The target is the phosphoenolpyruvate-dependent sugar phosphotransferase system EIIA 2 protein from Bacillota.

Target sequence: MFERGDLYMSETAIESLFDPKIVYVSSGTTRQAVFKEVADDLVAKGYVKDNFLDNLNSREDAYPTGMDLSVVGSQYPNVAIPHTEANFVYKRRIVPVKLAHPVEFHNMINPTQTMTVRFLFMILNNDPEGQANVLAEIMEFLTHTPWDSLQHLFASDSPEEIFDFLSTNFDEK

Starting minibinder: NAKELKKELKKIKKLKKERKKEQKKEIEEAKEAGKSEEEIQNMRYEHKFIIKPFDILILILKIRIAKQEPIEAATGGGHHHN

Structure prediction before any mutation:
Amino acid sequence: MFERGDLYMSETAIESLFDPKIVYVSSGTTRQAVFKEVADDLVAKGYVKDNFLDNLNSREDAYPTGMDLSVVGSQYPNVAIPHTEANFVYKRRIVPVKLAHPVEFHNMINPTQTMTVRFLFMILNNDPEGQANVLAEIMEFLTHTPWDSLQHLFASDSPEEIFDFLSTNFDEK
Amino acid sequence: NAKELKKELKKIKKLKKERKKEQKKEIEEAKEAGKSEEEIQNMRYEHKFIIKPFDILILILKIRIAKQEPIEAATGGGHHHN
């Protein structure tokens, strides 16, 4: 049934990184609570392996992914881009997570520095060579989307609105 | 102002250099520990991921500095003769 790649790939859109079933608004107040909430749902839906959460936490501890976006503009909230090694995931996706509360992360480029983030772009990528390319696509989106438009993404509390915005604007070139 | 942007650019470049030095050490230690070629290659992919934000932020800062310097020169020149 899933051996016909053109049907399966067409329905999931070869270029689509977003799935309306895996967009979250989290009330968690710690990184660990947010990661558990999202990872448990991803496991239940078959997007990642049972041990995804353990790797997600260990990677973030070793290689923090907090991004200080003030260099782009003073209005930008900080974000994080958590990820795992490729062998923990089944599909190539970006999982948006709106944070209802500020959550502490460490700065990716200066790991001793803490920051609070308001949004996650969690990367599910089963191609280890291409992982940096997914990050680059996220950064291009954040830096080239006009702030007047982008602020609606960060202000939304609706998973449906978040999905609609990203699916419409992320791949636009 | 351009001066503050240049200070931040210098800081990020220094942090990138330090991170690359740490990454080289991590590869050498993995080789000495007998890690497989696949394990080392996966480390290199993660190292590339970690370096990418440095390169992007450096580019953004260079663009902002290039835009800001002409503005400061134009406004400063107009006010120095009064």
């Amino acid at each position: 049934m899933f051996e016909r790649g053109d049907l399966y790939m067409s329905e999931t859109a070869i270029e689509s990184l977003f799935d309306p079933k895996i967009v979250y608004v989290s009330s968690g107040t710690t990184r660990q609570a947010v990661f558990k909430e999202v990872a448990d749902d991803l496991v239940a839906k078959g997007y990642v392996k049972d041990n995804f959460l353990d790797n997600l936490n260990s990677r973030e501890d070793a290689y923090p992914t907090g991004m200080d976006l003030s260099v782009v503009g003073s209005q930008y909230p900080n974000v994080a881009i958590p990820h795992t090694e490729a062998n923990f995931v089944y599909k190539r996706r970006i999982v948006p997570v709106k944070l209802a509360h500020p959550v502490e992360f460490h700065n990716m480029i200066n790991p001793t520095q803490t920051m609070t983030v308001r949004f996650l772009f969690m990367i599910l990528n089963n191609d280890p060579e291409g992982q940096a390319n997914v990050l680059a696509e996220i950064m291009e989106f954040l830096t080239h989307t006009p702030w007047d438009s982008l602020q609606h993404l960060f202000a939304s509390d609706s998973p449906e609105e978040i999905f609609d915005f990203l699916s419409t604007n992320f791949d636009e070139k | 102002n351009a001066k503050e942007l240049k200070k931040e650019l210098k800081k990020i470049k220094k942090l990138k250099k330090e991170r690359k030095k740490e990454q080289k050490k991590e590869i050498e230690e993995a080789k000495e520990a007998g890690k497989s070629e696949e394990e080392i290659q996966n480390m290199r992919y993660e190292h590339k991921f970690i370096i990418k934000p440095f390169d992007i932020l450096i580019l953004i800062l260079k663009i902002r500095i290039a835009k800001q310097e002409p503005i400061e020169a134009a406004t400063g020149g107009g006010h120095h003769h009064n």

All structures and binding effects here are computational predictions rather than laboratory measurements.

## Mutant 1: positions 19, 26 and 46

After Arg19 to Leu, Glu26 to Lys and Glu46 to Asp in the binder, the interface is predicted to be far less stable, so the starting design remains the incumbent, the best so far. Asp46, on helix 2, keeps the salt bridge to target Arg59 but loses the packing against it and the hydrogen bond to target His83, plausibly because it is shorter. On helix 1, Lys26 still hydrogen-bonds to target Tyr63, and position 19 has no steady contact either way. That makes Asp46 the leading suspect, though it is not tested alone.

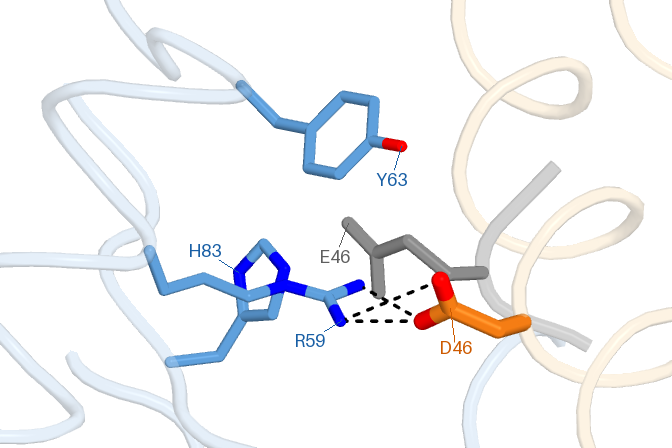
Glu46 to Asp, with the old side chain gray, the new one orange, and target Arg59, Tyr63 and His83 blue. These views use one predicted model apiece and draw its polar contacts as dashes; a bond that most other predictions lack is treated as absent in the text.

## Mutant 2: positions 45, 49 and 56

For Tyr45 to Ser, Phe49 to Trp and Ile56 to Met, predicted affinity declines from the incumbent's. Serine gives up the tyrosine's contact with target Pro128 and Glu129. Trp49 stays in the phenylalanine's largely hydrophobic pocket but trades target Ile81 and Met108 for Ala132, suggesting that the bigger ring sits differently. Met56 keeps target Met139 and adds Ala136.

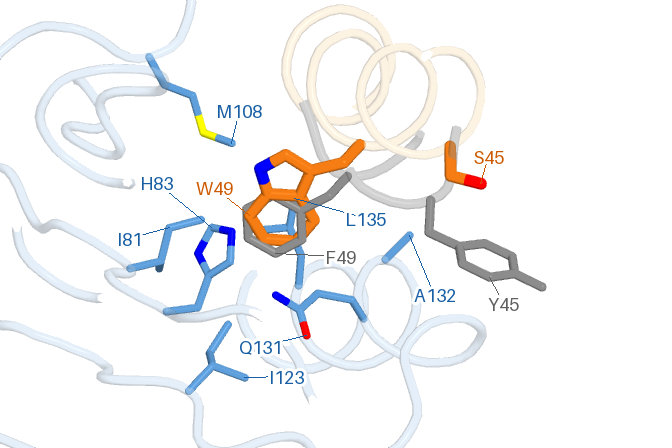
Phe49 to Trp and Tyr45 to Ser, with target Ile81, His83, Met108 and Ala132.

## Mutant 3: positions 45, 49 and 60

The variant with Tyr45 to Phe, Phe49 to Tyr and Ile60 to Met is modelled as a much weaker binder than the incumbent. Tyr49 hydrogen-bonds to target His83 and the Ile81 backbone, but no longer nestles against Ile81 or Met108. Burying a hydroxyl may cost more than those bonds repay. Phe45 keeps the old contacts, while Met60 shifts from target Val71 to Thr143, which could also matter.

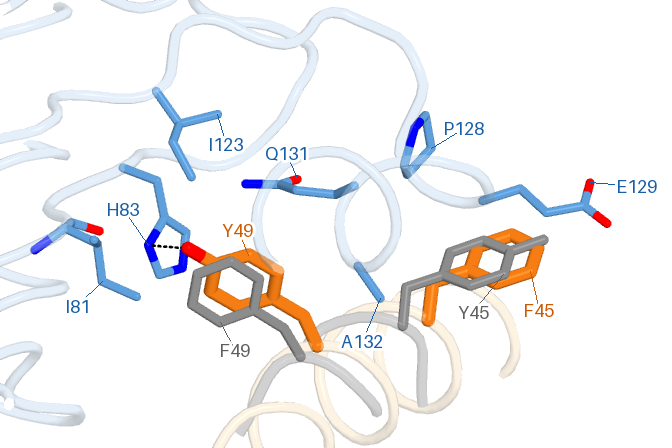
Phe49 to Tyr and Tyr45 to Phe, with target Ile81, His83, Pro128 and Glu129.

## Mutant 4: positions 26 and 46

Changing Glu26 to Phe and Glu46 to Gln makes little difference to predicted binding, and the incumbent stays. Phe26 loses the hydrogen bond to target Tyr63. Gln46 hydrogen-bonds to target Arg59 and His83 and lies against Arg59 and Tyr63. Glutamine has glutamate's length without its charge, so reach may matter more here than the salt bridge.

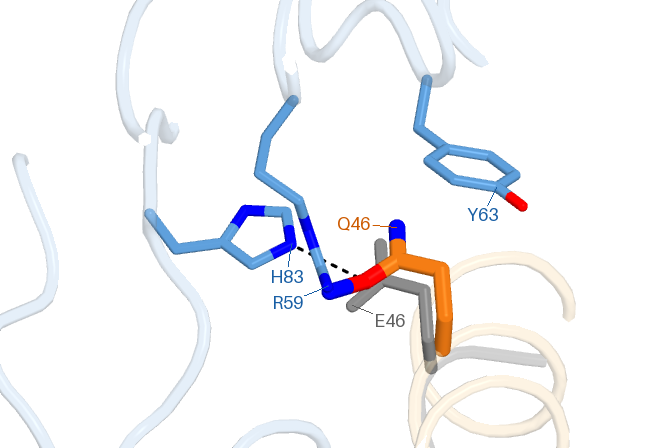
Glu46 to Gln, with target Arg59, Tyr63 and His83.

## Mutant 5: positions 51 and 81

After Ile51 to Met and His81 to Asp in the binder, computed binding is better than the incumbent's, and both mutations carry forward. Position 51 is on helix 2 and position 81 is in the C-terminal loop. Neither touches the target consistently before or after, so the contacts do not explain the gain.

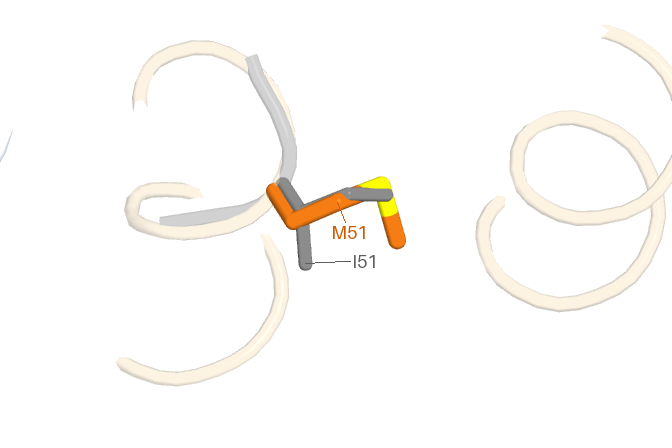
Ile51 to Met, with no target residue close enough to draw.

## Mutant 6: positions 52 and 54

With Lys52 to Ala and Phe54 to Trp, the binder is expected to grip the target far worse than the new incumbent does. Lys52 lies along target Leu135 and Ala136, whereas alanine only grazes Ala132 and Leu135. Lysine's long hydrocarbon stem may be supplying useful hydrophobic surface. Trp54 meets target Ile109 as phenylalanine does, so its extra bulk finds no new partner.

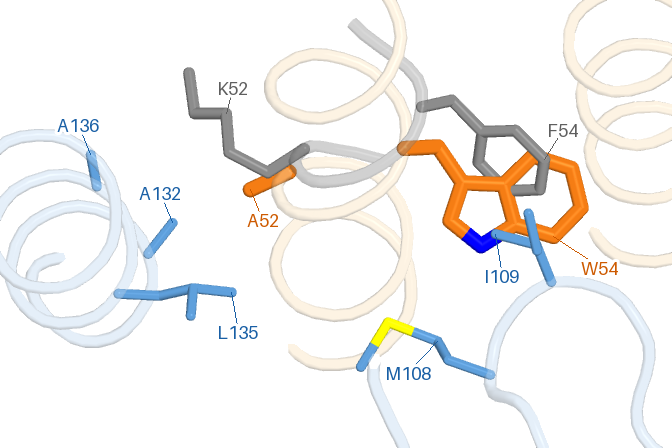
Lys52 to Ala and Phe54 to Trp, with target Ile109, Ala132, Leu135 and Ala136.

## Mutant 7: positions 57, 61 and 64

After Leu57 to Val, Leu61 to Phe and Arg64 to Ile, the modelled interface is much less stable. All three original side chains gather around target Val71. Phe61 and Ile64 still reach it, but the shorter Val57 does not, and isoleucine cannot reproduce arginine's hydrogen bond to its backbone. This patch seems to favor both nonpolar cover and a hydrogen-bond donor.

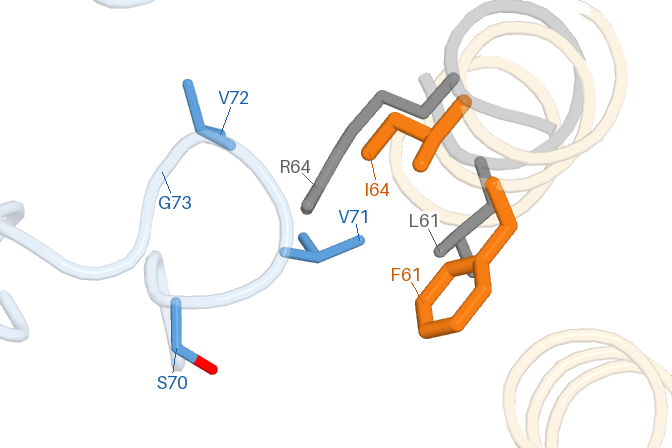
Arg64 to Ile and Leu61 to Phe, with target Ser70, Val71, Val72 and Gly73.

## Mutant 8: positions 19, 49 and 50

For Arg19 to Val, Phe49 to Val and Ile50 to Trp, predicted affinity falls far below the incumbent's. In the incumbent, Arg19 hydrogen-bonds to the backbone of target Met108 and touches Pro111, Phe49 fills its pocket, and Ile50 rests on target Tyr63. The mutant cannot be placed reliably on the target, so an underfilled pocket or crowding by tryptophan is only a guess.

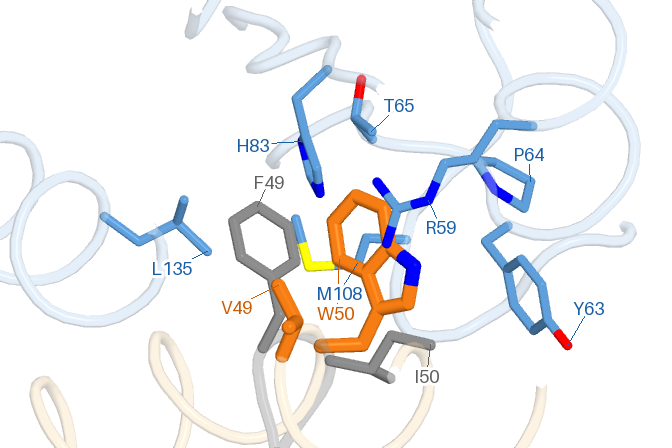
Phe49 to Val and Ile50 to Trp, with target Tyr63, His83, Met108 and Leu135.

## Mutant 9: positions 45, 52 and 57

The variant with Tyr45 to His, Lys52 to Glu and Leu57 to Met is predicted to be a weaker binder than the incumbent. His45 retains target Pro128 and Glu129. Glu52 leaves target Leu135 and Ala136 for Ala132, and Met57 leaves target Val71 for Met67. The new partners may be poor substitutes for the branched hydrophobic side chains left behind.

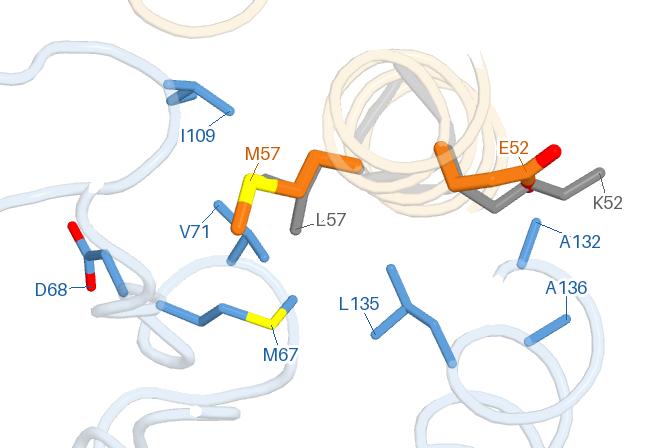
Leu57 to Met and Lys52 to Glu, with target Met67, Val71, Ala132 and Leu135.

## Mutant 10: positions 8, 15 and 54

Changing Glu8 to Asp, Leu15 to Arg and Phe54 to Lys makes computed binding far weaker. Position 8 loses only a faint contact with target Val71. Arg15 moves from target Asn110 to Ile109, which Lys54 also touches in place of the phenylalanine. Two positive charges are probably poor company for that nonpolar side chain.

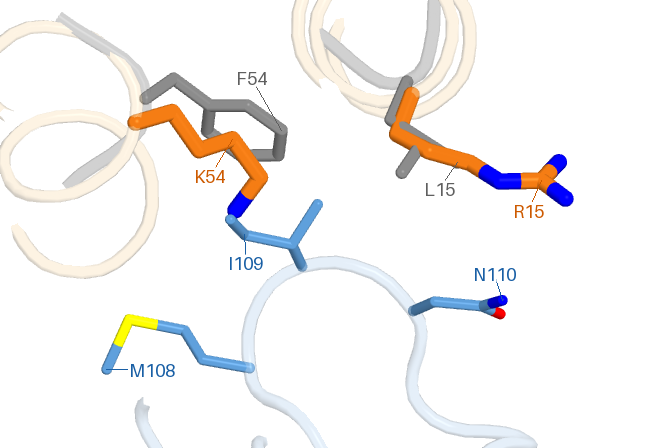
Leu15 to Arg and Phe54 to Lys, with target Met108, Ile109 and Asn110.

## Mutant 11: positions 8, 48 and 61

After Glu8 to Tyr, Lys48 to Leu and Leu61 to Phe, predicted binding is much worse than the incumbent's. Tyr8 finds no lasting partner, and position 48 still only brushes target Ala132. Phe61 keeps target Val71, but binder Leu57 and Ile60 lose it, as though the ring displaces its neighbors. Mutant 7 also carries Phe61 and fares badly, though neither isolates it.

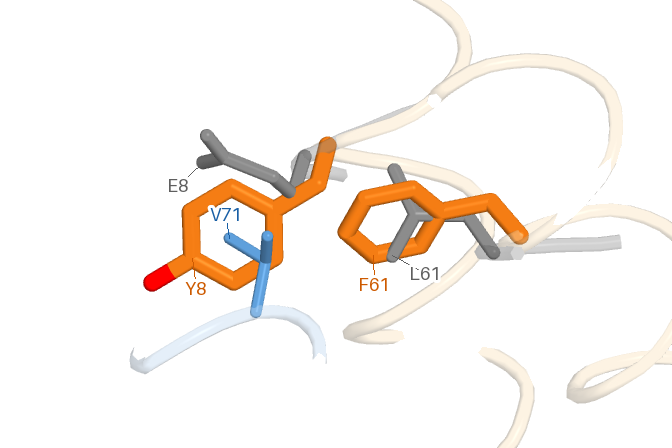
Leu61 to Phe and Glu8 to Tyr, with target Val71.

## Mutant 12: positions 12 and 15

With Ile12 to Asp and Leu15 to Lys, the binder is predicted to hold the target far less tightly. These helix 1 residues go from resting on target Ile109 and Asn110 to scarcely reaching them. As in mutant 10, charged groups that prefer water seem ill suited to covering this loop.

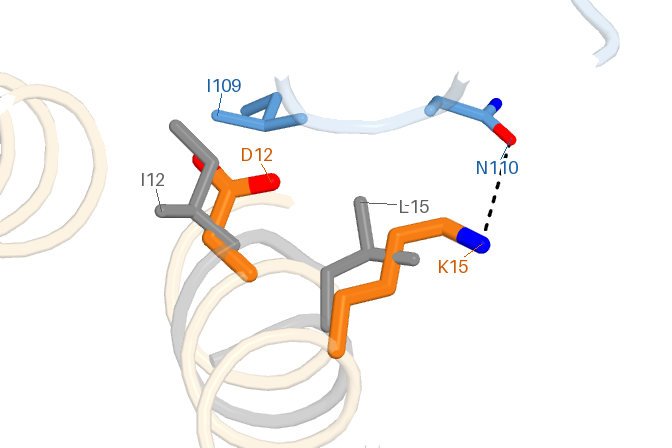
Leu15 to Lys and Ile12 to Asp, with target Ile109 and Asn110.

## Mutant 13: positions 19, 45 and 53

After Arg19 to Gly, Tyr45 to Arg and Pro53 to Val, the interface is predicted to be more stable, and all three mutations join the incumbent. Gly19 gives up the arginine's contacts. Arg45 stays against target Pro128 and forms a salt bridge with Glu129, while Val53 keeps target Met108 and Leu135 but loses Met67.

Elsewhere, binder Asn42 gains a hydrogen bond to target Glu85 and binder His47 meets target Tyr63, although positions 46, 49 and 52 each shed some packing. Proline interrupts a helix's backbone hydrogen bonding, so replacing it may let helix 2 settle better, but no variant tests that alone.

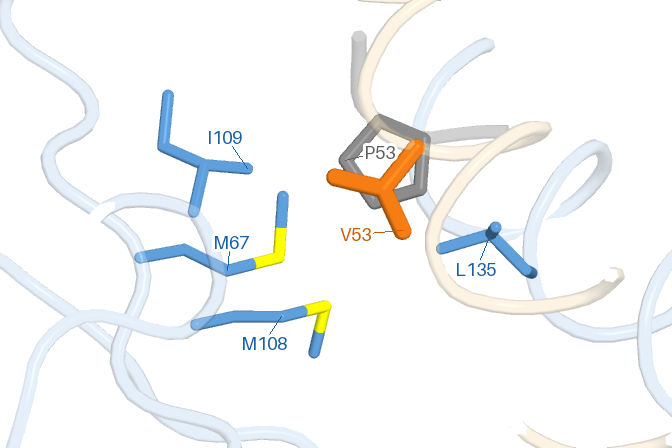
Pro53 to Val, with target Met67, Met108, Ile109 and Leu135.

## Mutant 14: positions 22, 45 and 77

For Glu22 to Ala, Arg45 to Tyr and Gly77 to Val, predicted affinity shows no real departure from that of the incumbent, which is kept. Positions 22 and 77 make no steady contact in either form. Tyr45 replaces the salt bridge with packing against target Glu129 and retains Pro128, which suggests that Arg45 is not the main source of the previous gain.

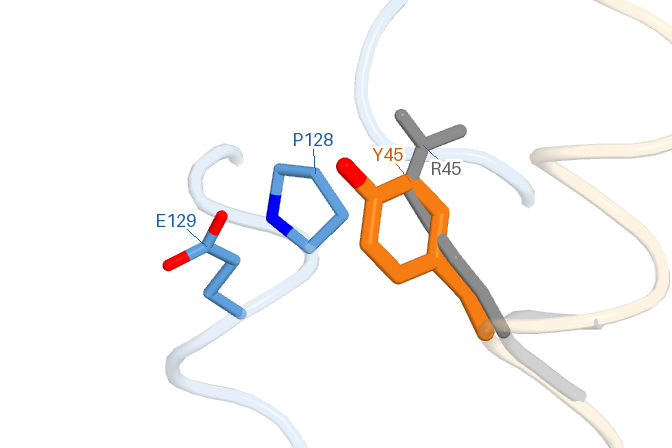
Arg45 to Tyr, with target Pro128 and Glu129.

## Mutant 15: positions 26, 60 and 61

The variant with Glu26 to Pro, Ile60 to Met and Leu61 to Glu is computed to be a far weaker binder than the incumbent. Pro26 loses the hydrogen bond to target Tyr63. Mutant 4 tolerates that loss, so distortion of helix 1 is the likelier concern. Met60 swaps target Val71 for Met139 and the charged Glu61 only skims Val71, probably leaving it poorly covered.

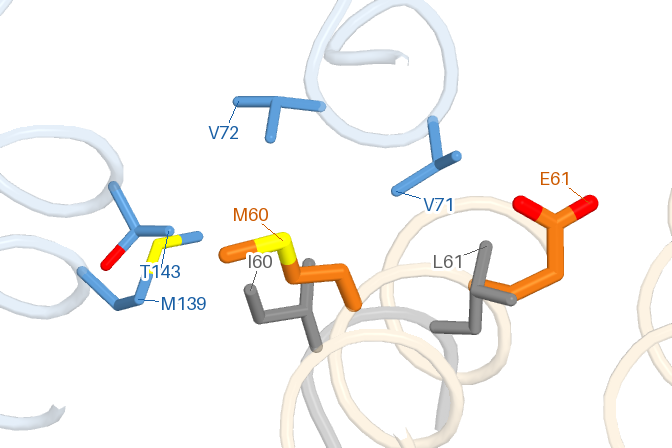
Ile60 to Met and Leu61 to Glu, with target Val71, Val72, Met139 and Thr143.

## Mutant 16: positions 12 and 46

Changing Ile12 to Tyr and Glu46 to Trp makes predicted binding much weaker. Tyr12 still touches target Ile109. Trp46 lies against target Tyr63, His83 and Met108 but forfeits the salt bridge to Arg59 and the hydrogen bond to His83. Binder Glu26 and Asn42 lose their hydrogen bonds too, so the bulky ring may be disrupting a polar network.

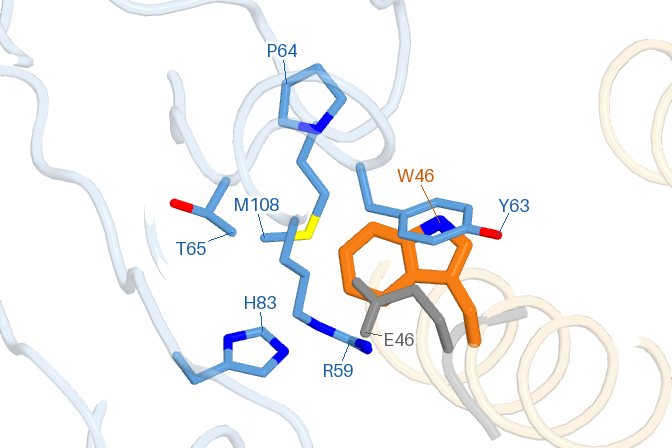
Glu46 to Trp, with target Arg59, Tyr63, His83 and Met108.

## Mutant 17: positions 49, 56 and 64

After Phe49 to Val, Ile56 to Leu and Arg64 to Val, modelled binding is worse than the incumbent's. Val49 reaches only target Gln131, losing Ile81, His83, Met108 and Leu135. Leu56 trades target Leu135 for Ala136, and Val64 loses the hydrogen bonds to the backbone of target Ser70, Val71 and Val72. Either valine could plausibly account for the decline.

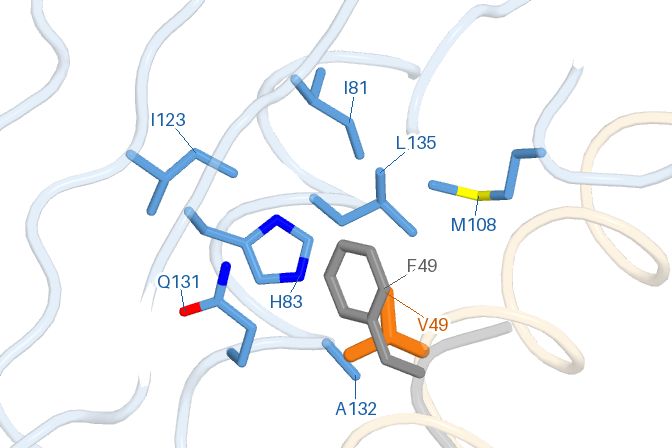
Phe49 to Val, with target Ile81, His83, Met108, Gln131 and Leu135.

## Mutant 18: positions 12, 26 and 49

With Ile12 to Met, Glu26 to Pro and Phe49 to Ile, the binder is expected to grip the target far worse. Met12 keeps target Ile109, while Pro26 again loses target Tyr63 and may bend its helix. Ile49, like valine, touches only target Gln131, suggesting that hydrophobicity without the ring's reach is not enough.

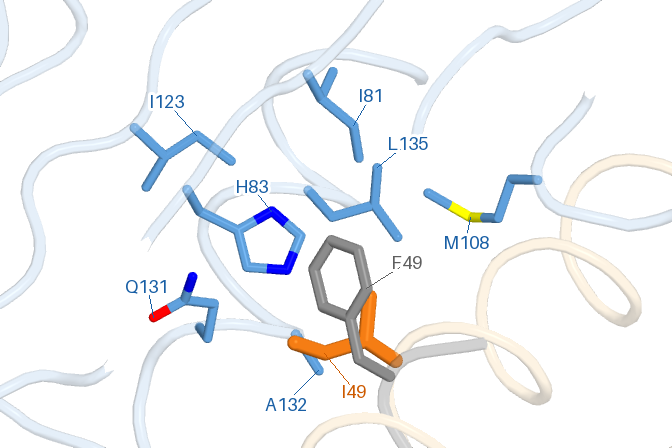
Phe49 to Ile, with target Ile81, His83, Met108, Gln131 and Leu135.

## What this target wants

The best design is mutant 13, predicted to bind far better than the start and with a confidently modelled interface. It carries Arg19 to Gly, Tyr45 to Arg, Ile51 to Met, Pro53 to Val and His81 to Asp.

Final sequence: NAKELKKELKKIKKLKKEGKKEQKKEIEEAKEAGKSEEEIQNMRREHKFIMKVFDILILILKIRIAKQEPIEAATGGGHHDN

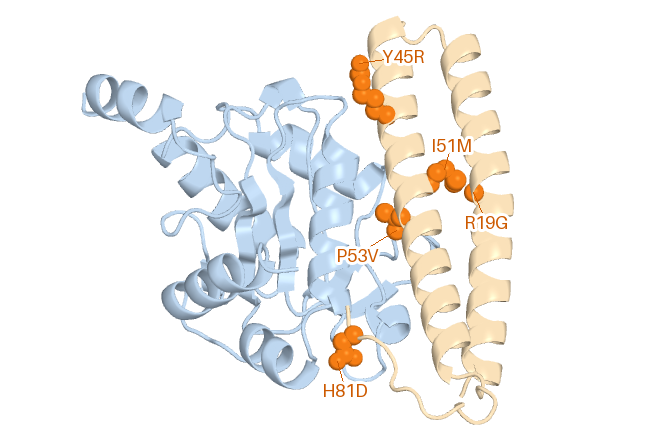
The final complex, with the target pale blue, the binder pale orange and side chains that differ from the start as orange spheres.

Every mutant combines changes, so preferences at single positions are inferences. The predictions favor an interface carried by binder helix 2, with Phe49 in the pocket lined by target Ile81, His83, Met108 and Leu135. Next to it, position 46 suits glutamate or glutamine, polar and long enough to bond with both target Arg59 and His83. Position 45 accepts arginine or tyrosine.

Further along, they favor Lys52, Val53 and Ile56 against target Leu135, and aliphatic Leu57, Ile60 and Leu61 around target Val71, with Arg64 donating hydrogen bonds to the nearby backbone. Nonpolar Ile12, Leu15 and Phe54 suit the target's Ile109 and Asn110 loop.

The predictions argue against charges at binder positions 12, 15, 54 and 61, aspartate or tryptophan at 46, a smaller, larger or more polar residue at 49, a ring at 61, short nonpolar residues at 64, and proline at 26.